# Sequence edits in a minibinder against LafD

Target, LafD: MVSKHKVSPERFRHLAQLIHIATKTQDWHSLKRYDLQLRELLKVHKPYLKEPNFVGVIADVKAEHKAAIEALEKAMGELQTDMNVVNAQHERAQAYHLAMNLEY

Starting binder: EEEEEEEEEEEERMRRLRSEILETLAEVLEGAEETAAFLGEEEAEEEEEEVEALARRARRIVKAYPLGLSSYRFVPADD

The predicted pose of the binder on its target:
């Protein structure tokens, strides 16, 4: 039998908390690390994920992971919007500068 | 003139930072696609498909902005 410490729902719950915090603070580098850890933990615990003591914590992890994905999508959209605004401002500044040079 | 150079340097730093953040988002979504596949085996496959679409979208955005705004696909003047 594998060590009880390697088969523990609490590790999943802890990761869910870490993912939640990284998501709320927009700490994408940490989120990347926690997602990798979650993937490895899922692989190791694959035969146990259907057991009653894991079903609840896996549902919690899935909910936090989905929330993280939604936050990533929102951040990506906001960042794309910011970059579009910067582009428009930069083009206006260049056009203004060119127009001033042409006017005399 | 020193103010113009400092402002231009800050703008370039901010563009680089935005590109780095976007690349990080794409990397996280790509990893999350694989993670969602493991989670999907336990319930519905819908989340797996959603994450795959987001990862694909993130890769497209990164390709459009690899080093900043001026040299890439996302040009405002284009229809």
């Amino acid at each position: 039998m594998v060590s009880k410490h390697k088969v523990s729902p609490e590790r999943f719950r802890h990761l869910a908390q870490l993912i939640h915090i990284a998501t709320k603070t927009q700490d994408w580098h940490s989120l990347k690390r926690y997602d990798l850890q979650l993937r490895e933990l899922l692989k190791v615990h694959k035969p146990y994920l259907k057991e009653p003591n894991f079903v609840g914590v896996i549902a919690d992890v899935k909910a936090e992971h989905k929330a993280a994905i939604e936050a990533l999508e929102k951040a990506m959209g906001e960042l794309q919007t910011d970059m579009n605004v910067v582009n428009a401002q930069h083009e206006r500044a260049q056009a203004y500068h060119l127009a001033m040079n042409l006017e005399y | 003139e020193e103010e113009e150079e400092e402002e231009e340097e800050e703008e370039e730093r901010m563009r680089r930072l935005r590109s780095e953040i976007l690349e990080t988002l794409a990397e996280v979504l790509e990893g999350a696609e694989e993670t969602a596949a493991f989670l999907g085996e336990e319930e519905a496959e819908e989340e797996e498909e959603e994450v795959e679409a987001l990862a694909r979208r993130a890769r497209r955005i990164v390709k459009a902005y690899p080093l900043g705004l001026s040299s890439y696909r996302f040009v405002p003047a284009d229809d």

Every structure and binding outcome described here is a computational prediction, not a measurement.

## Helix 1 and the adjoining loop

Round 1 makes the binder edits I21F, L22M, T35S and R57T. I21 and L22 rest on target L79, and T35 hydrogen-bonds to target D35 and R39 while packing against L38, R39 and H65. R57 pairs with target E73 and touches M76. The variant ranks lower, and the starting design remains the parent sequence. No reliable pose emerges, so the loss cannot be traced to one edit.

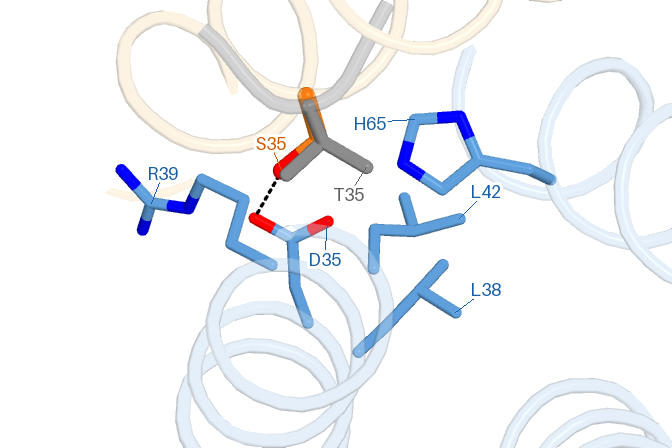
T35S near target D35, L38, R39, L42 and H65, with the old side chain gray, the new one orange and target residues blue. Dashes in these pictures mark polar contacts in a single prediction; the text follows the consensus of the predictions, so the two can differ.

Round 2 tests V28L and G31R. V28 sits against target L31, K32 and L72, and the backbone of G31 hydrogen-bonds to target R39. Predicted affinity is far lower, and both edits are dropped. The binding mode is uncertain, but larger side chains may crowd this stretch, and an arginine could repel target R39.

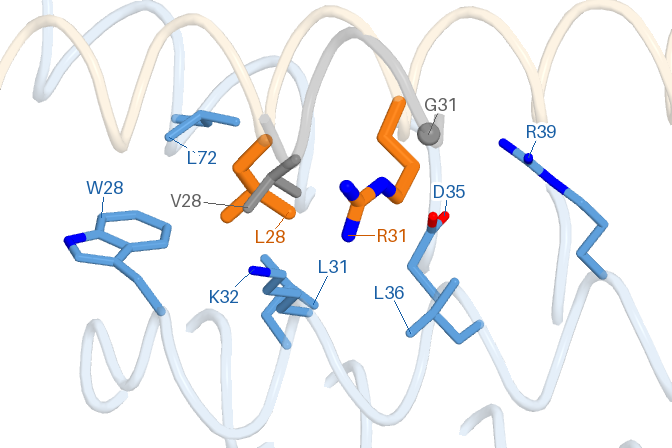
V28L and G31R near target L31, K32, R39 and L72.

Round 3 makes E41D, at a loop residue with no persistent target contact. The design ranks higher and becomes the parent sequence. D41 forms a salt bridge with target K62, replacing the one from binder E43, and binder R57 gains a hydrogen bond to target Q80. The shorter side chain probably holds its carboxylate in a better position for the lysine.

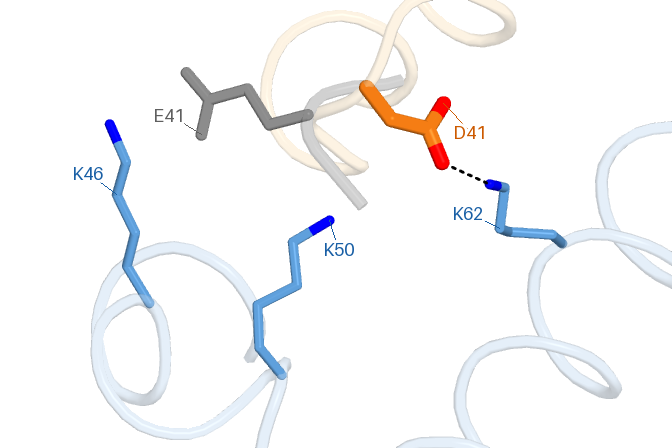
E41D with target K46, K50 and K62.

Round 4 combines L22R and A58L. L22 packs against target L79 and M83, while A58 grazes target M76. The pair ranks far lower and is discarded. R22 keeps the same neighbors and L58 makes only marginal contact, but binder T24 leaves target W28 and H29. A charge on this hydrophobic patch is plausibly costly, though the added bulk at 58 could also contribute.

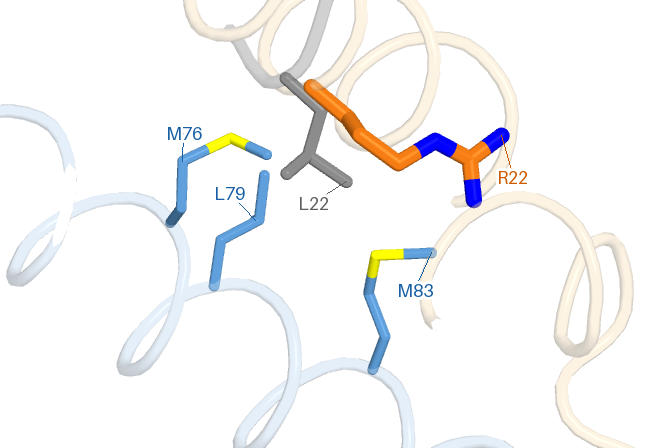
L22R with target M76, L79 and M83.

Round 5 introduces E34L and F38W. E34 forms a salt bridge with target R39, and F38 lies across target R39, L42 and K43. Predicted affinity is lower, so the parent sequence stays. W38 additionally reaches target K46, but L34 scarcely meets R39, and binder T24 again loses its packing. The missing charge pair may outweigh anything the larger ring adds.

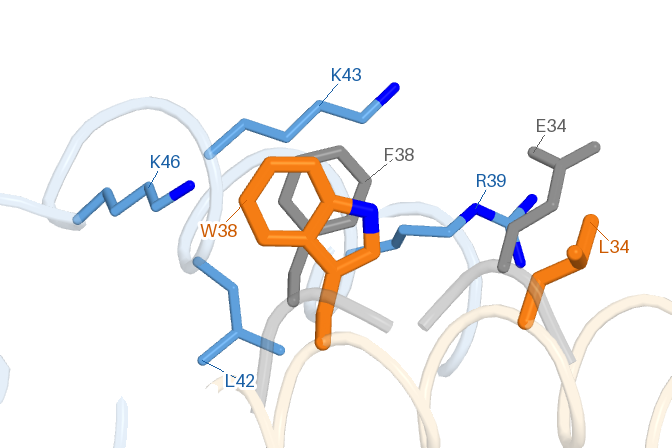
F38W and E34L with target R39, L42, K43 and K46.

## The terminal loop and the face around target W28 and M83

Round 6 tests L69Q, at a loop position with no lasting target contact. The ranking is about the same, and the edit is not kept. Q69 also stays clear of the target, which probably explains the tolerance.

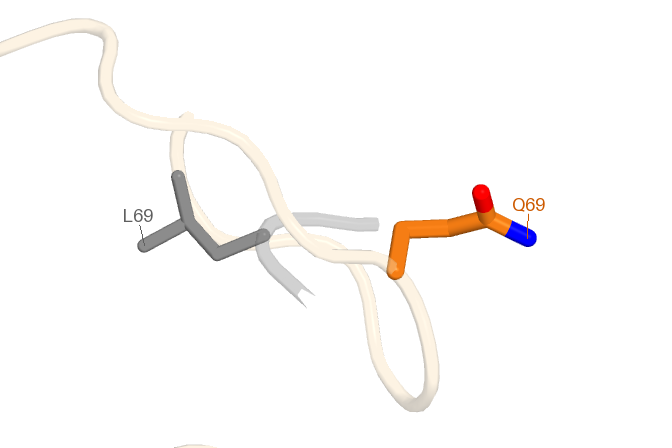
L69Q with the old binder laid onto the new pose and no target residue close enough to draw.

Round 7 pairs L25I with Y65F. L25 nestles among target W28, L72, A75 and M76, while Y65 packs against target M83, N84 and N87 and hydrogen-bonds to N84. Predicted affinity is higher, and both edits enter the parent sequence. The new residues keep the same packing partners, and F65 gives up the hydrogen bond. That bond appears dispensable, but the contacts do not explain the gain.

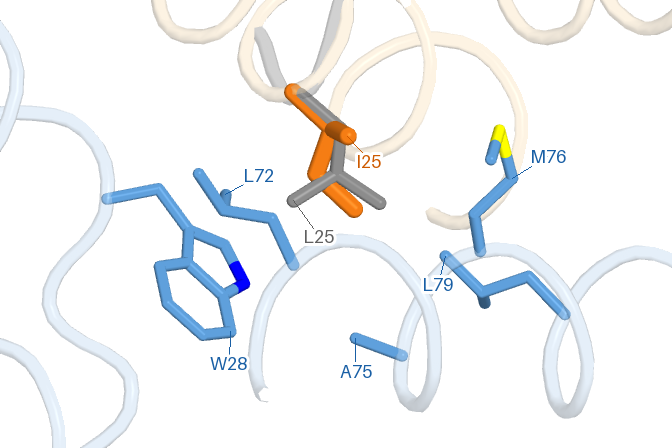
L25I with target W28, L72, A75, M76 and L79.

Round 8 makes E11L and I21M. E11 has no steady partner, and I21 touches target L79. Predicted affinity is essentially unchanged, and neither edit is retained. L11 reaches target Q89 and H90, and M21 adds target W28, while binder L22 loses target M83. These changes may offset each other.

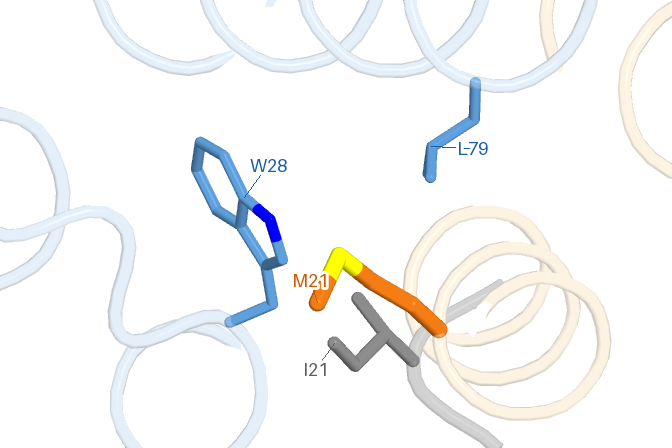
I21M with target W28 and L79.

## The contacts around target D35 and H65

Round 9 tests T35H and E47Y. T35 hydrogen-bonds to target D35 and R39 and packs against L38 and H65, whereas E47 only brushes target K62. The variant ranks lower and is set aside. The binder adopts a different pose, with H35 on target H90 and Y47 just reaching target V86. An imidazole may not fit the threonine's site, although the tyrosine could also drive the move.

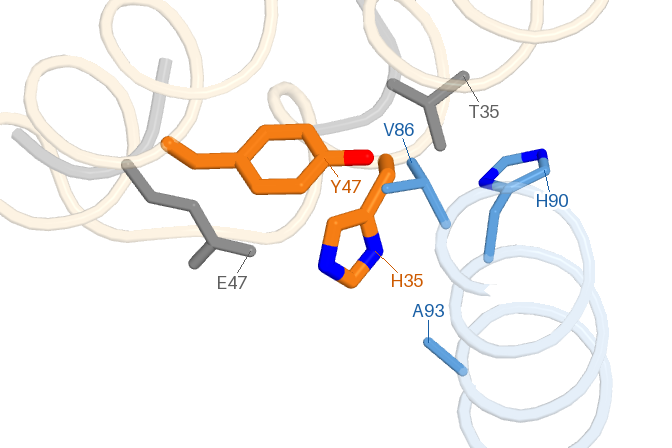
T35H and E47Y with target V86, H90 and A93, the old binder laid onto the new pose.

Round 10 makes A32V. A32 touches target I69, and its backbone hydrogen-bonds to target D35. Predicted affinity is lower, so alanine stays. V32 keeps both interactions and adds target H65. Its branched side chain may crowd the site, and valine also favors helices less than alanine does.

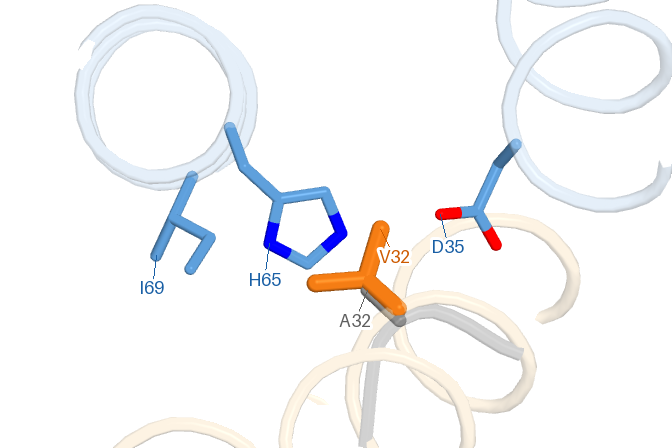
A32V with target D35, H65 and I69.

Round 11 combines R18K, L54M, I61K and F74E. R18 lies on target L79, D82 and M83, L54 on target E73, and I61 on target M76 and Q80; F74 has no steady contact. This design ranks far lower and is not carried forward. K18 gains a salt bridge to target D82, but M54 and K61 lose their hold on the target, and E74 finds no partner. Weaker packing along helix 2 is a likely cause.

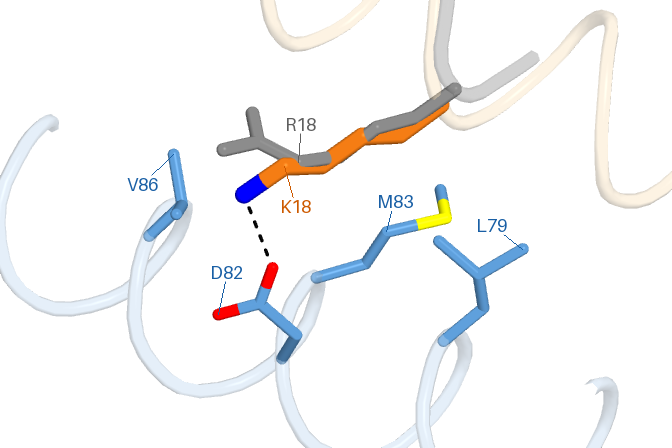
R18K with target L79, D82, M83 and V86.

Round 12 introduces T35D, F38M, R57W and F65P. T35 hydrogen-bonds to target D35 and R39, and F38 covers target R39, L42 and K43. R57 pairs with target E73, and F65 rests on target M83, N84 and N87. Predicted affinity is much lower, leaving the parent sequence unchanged. No dependable pose is found. Repulsion between the new aspartate and target D35 is one possibility among several disruptions.

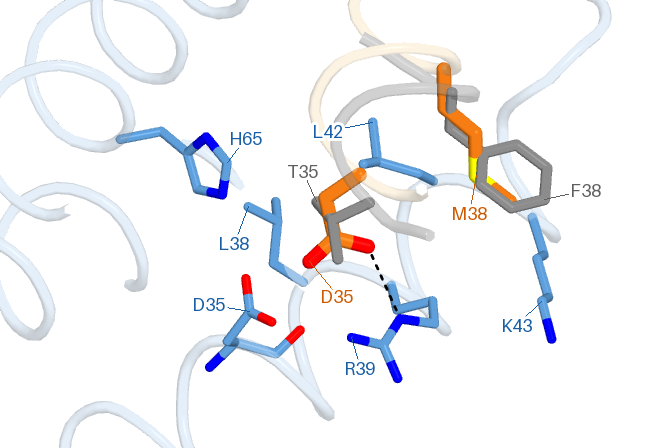
T35D and F38M near target D35, L38, R39, L42, K43 and H65.

## The two ends and the middle of helix 1

Round 13 pairs R15L with L39F. R15 touches target V86, and L39 packs against target L42, K62 and H65. The result ranks higher and becomes the parent sequence. L15 contacts target M83 as well as V86, F39 keeps the leucine's partners, and binder E43 regains its salt bridge to target K62. Both edits plausibly bury more hydrophobic surface, though their shares cannot be separated.

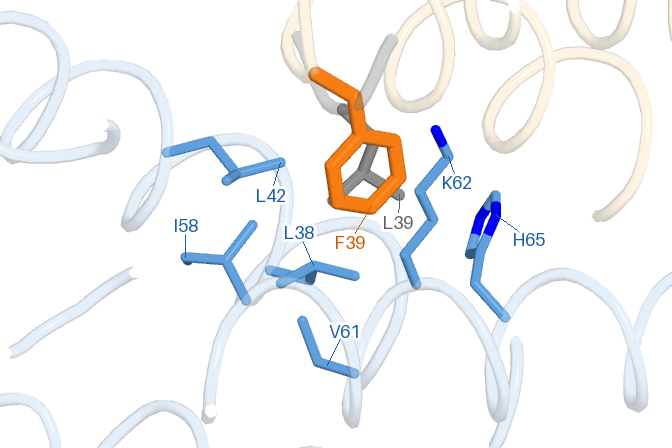
L39F with target L38, L42, I58, V61, K62 and H65.

Round 14 makes E11V, V28T, A36I and F38V. E11 now touches target V86, V28 meets target L31, K32 and L72, A36 skims target H65, and F38 lies on target R39, L42 and K43. Predicted affinity is higher, and all four edits are carried forward. T28 and V38 preserve their predecessors' contacts, V11 adds target H90, and I36 lightly touches target H65 and I69. Binder M14 also gains target V86, and F39 gains target V61. Better packing at both ends of the helix may account for the gain.

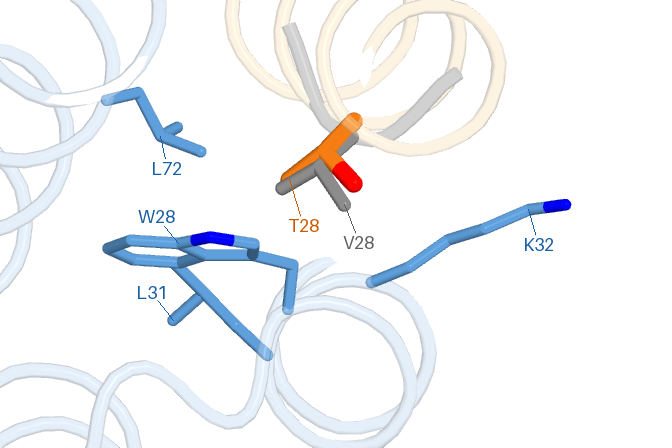
V28T with target W28, L31, K32 and L72.

Round 15 tests F39L and D41L. F39 packs against target L42, I58, V61 and K62, and D41 forms a salt bridge with K62. The variant ranks lower, so both original residues stay. L39 no longer reaches I58 or V61, and L41 can only pack against the lysine. Either loss could matter, consistent with rounds 3 and 13.

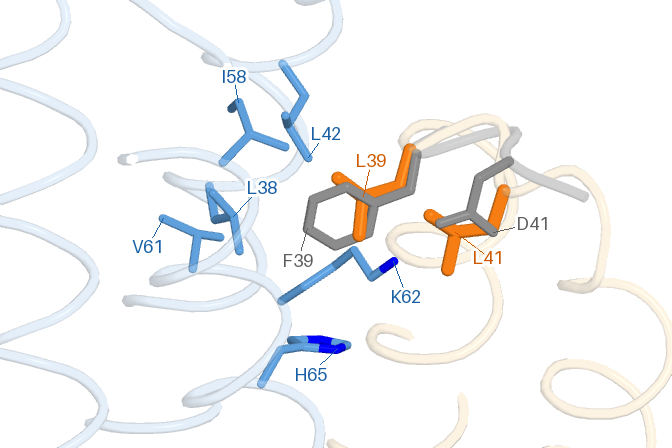
F39L and D41L with target L38, L42, I58, V61, K62 and H65.

Round 16 introduces S19V and E27Q. S19 hardly touches target M83, while E27 forms a salt bridge with target K32. The ranking barely moves, and the parent sequence is kept. V19 remains peripheral, and Q27 hydrogen-bonds to K32, suggesting that a neutral polar partner can serve here.

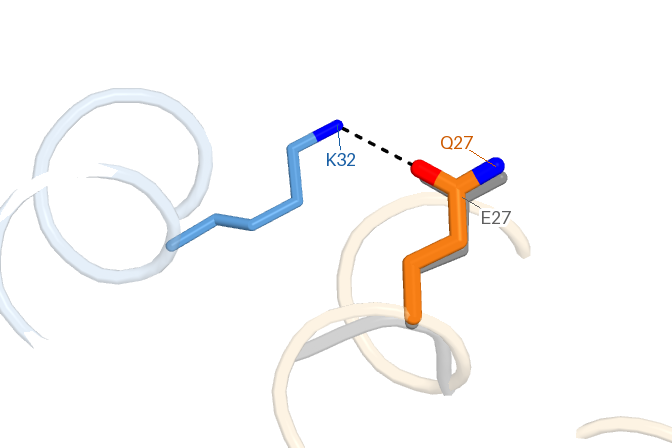
E27Q with target K32.

## Helix 2 and the turn before it

Round 17 makes V51T and E52L. V51 packs against target I69, and E52 has no consistent target contact. Predicted affinity stays about level, and the edits are not adopted. T51 only grazes I69 and L52 remains off the interface, so close packing at 51 seems to matter little.

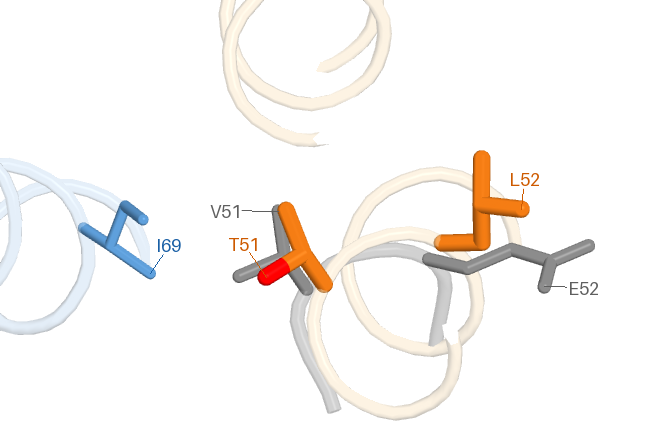
V51T and E52L with target I69.

Round 18 combines S19N, V38Q, D41S and E47D. S19 and E47 lightly touch target M83 and K62, respectively. V38 lies on target R39, L42 and K43, and D41 pairs with target K62. The design ranks lower and is dropped. N19 stays marginal, D47 has no steady contact, Q38 loses R39, and S41 offers K62 only a hydrogen bond. Losing the charge at 41 may again be costly, as may the reduced packing at 38.

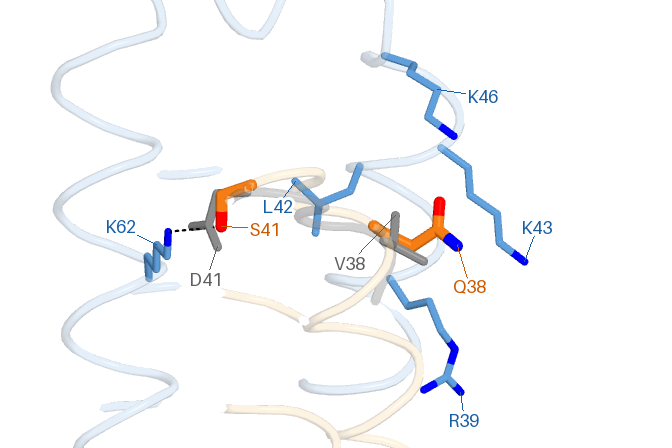
V38Q and D41S with target R39, L42, K43, K46 and K62.

Round 19 tests S19I, T35E, V38Q and L54N. S19 brushes target M83, T35 hydrogen-bonds to target D35 and R39, V38 covers target R39, L42 and K43, and L54 packs against target E73 and M76. Predicted affinity is far lower, and the parent sequence stands. The pose is unresolved. A carboxylate near target D35 and the loss of nonpolar side chains at 38 and 54 are plausible causes.

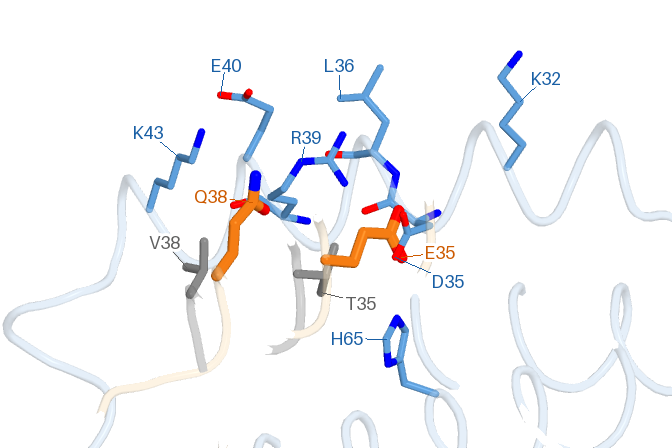
T35E and V38Q near target D35, R39, K43 and H65, the variant laid onto the earlier design's pose.

## The resulting design and the preferences of LafD

The best design is that of round 14, carrying E11V, R15L, L25I, V28T, A36I, F38V, L39F, E41D and Y65F. It ranks far higher than the starting binder, and its interface is predicted with confidence.

Final binder: EEEEEEEEEEVERMLRLRSEILETIAETLEGAEETIAVFGDEEAEEEEEEVEALARRARRIVKAFPLGLSSYRFVPADD

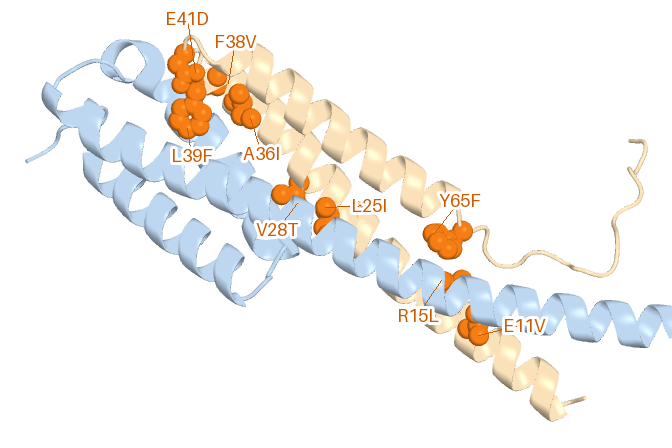
The final complex, with the target pale blue, the binder pale orange and side chains that differ from the start as orange spheres.

The predictions favor a long helix with nonpolar side chains along the target's hydrophobic surface. Binder V11, L15 and L22 cover the stretch from target L79 to H90, I25 meets target W28 and L72, and an aromatic residue at 39 reaches target L42, I58 and V61. Binder L54, I61 and F65 add packing from target E73 to N87. The middle of helix 1 appears to suit compact residues, with valine or threonine at 28, glycine at 31 and alanine at 32. Valine is enough at 38.

Among polar contacts, the predictions favor aspartate at 41 for target K62, glutamate at 34 for target R39, and threonine at 35 for target D35 and R39. Every variant replacing binder T35 ranks lower, although each also carries other edits. Binder positions 27, 51, 52 and 69 appear tolerant of the substitutions tried.

The predictions disfavor added bulk at 28, 31 and 32, charge at 22 or 61, and loss of the acidic residues at 34 and 41. Only the effects of E41D and A32V, and the neutrality of L69Q, are seen in isolation, so the other preferences are inferred from combined edits.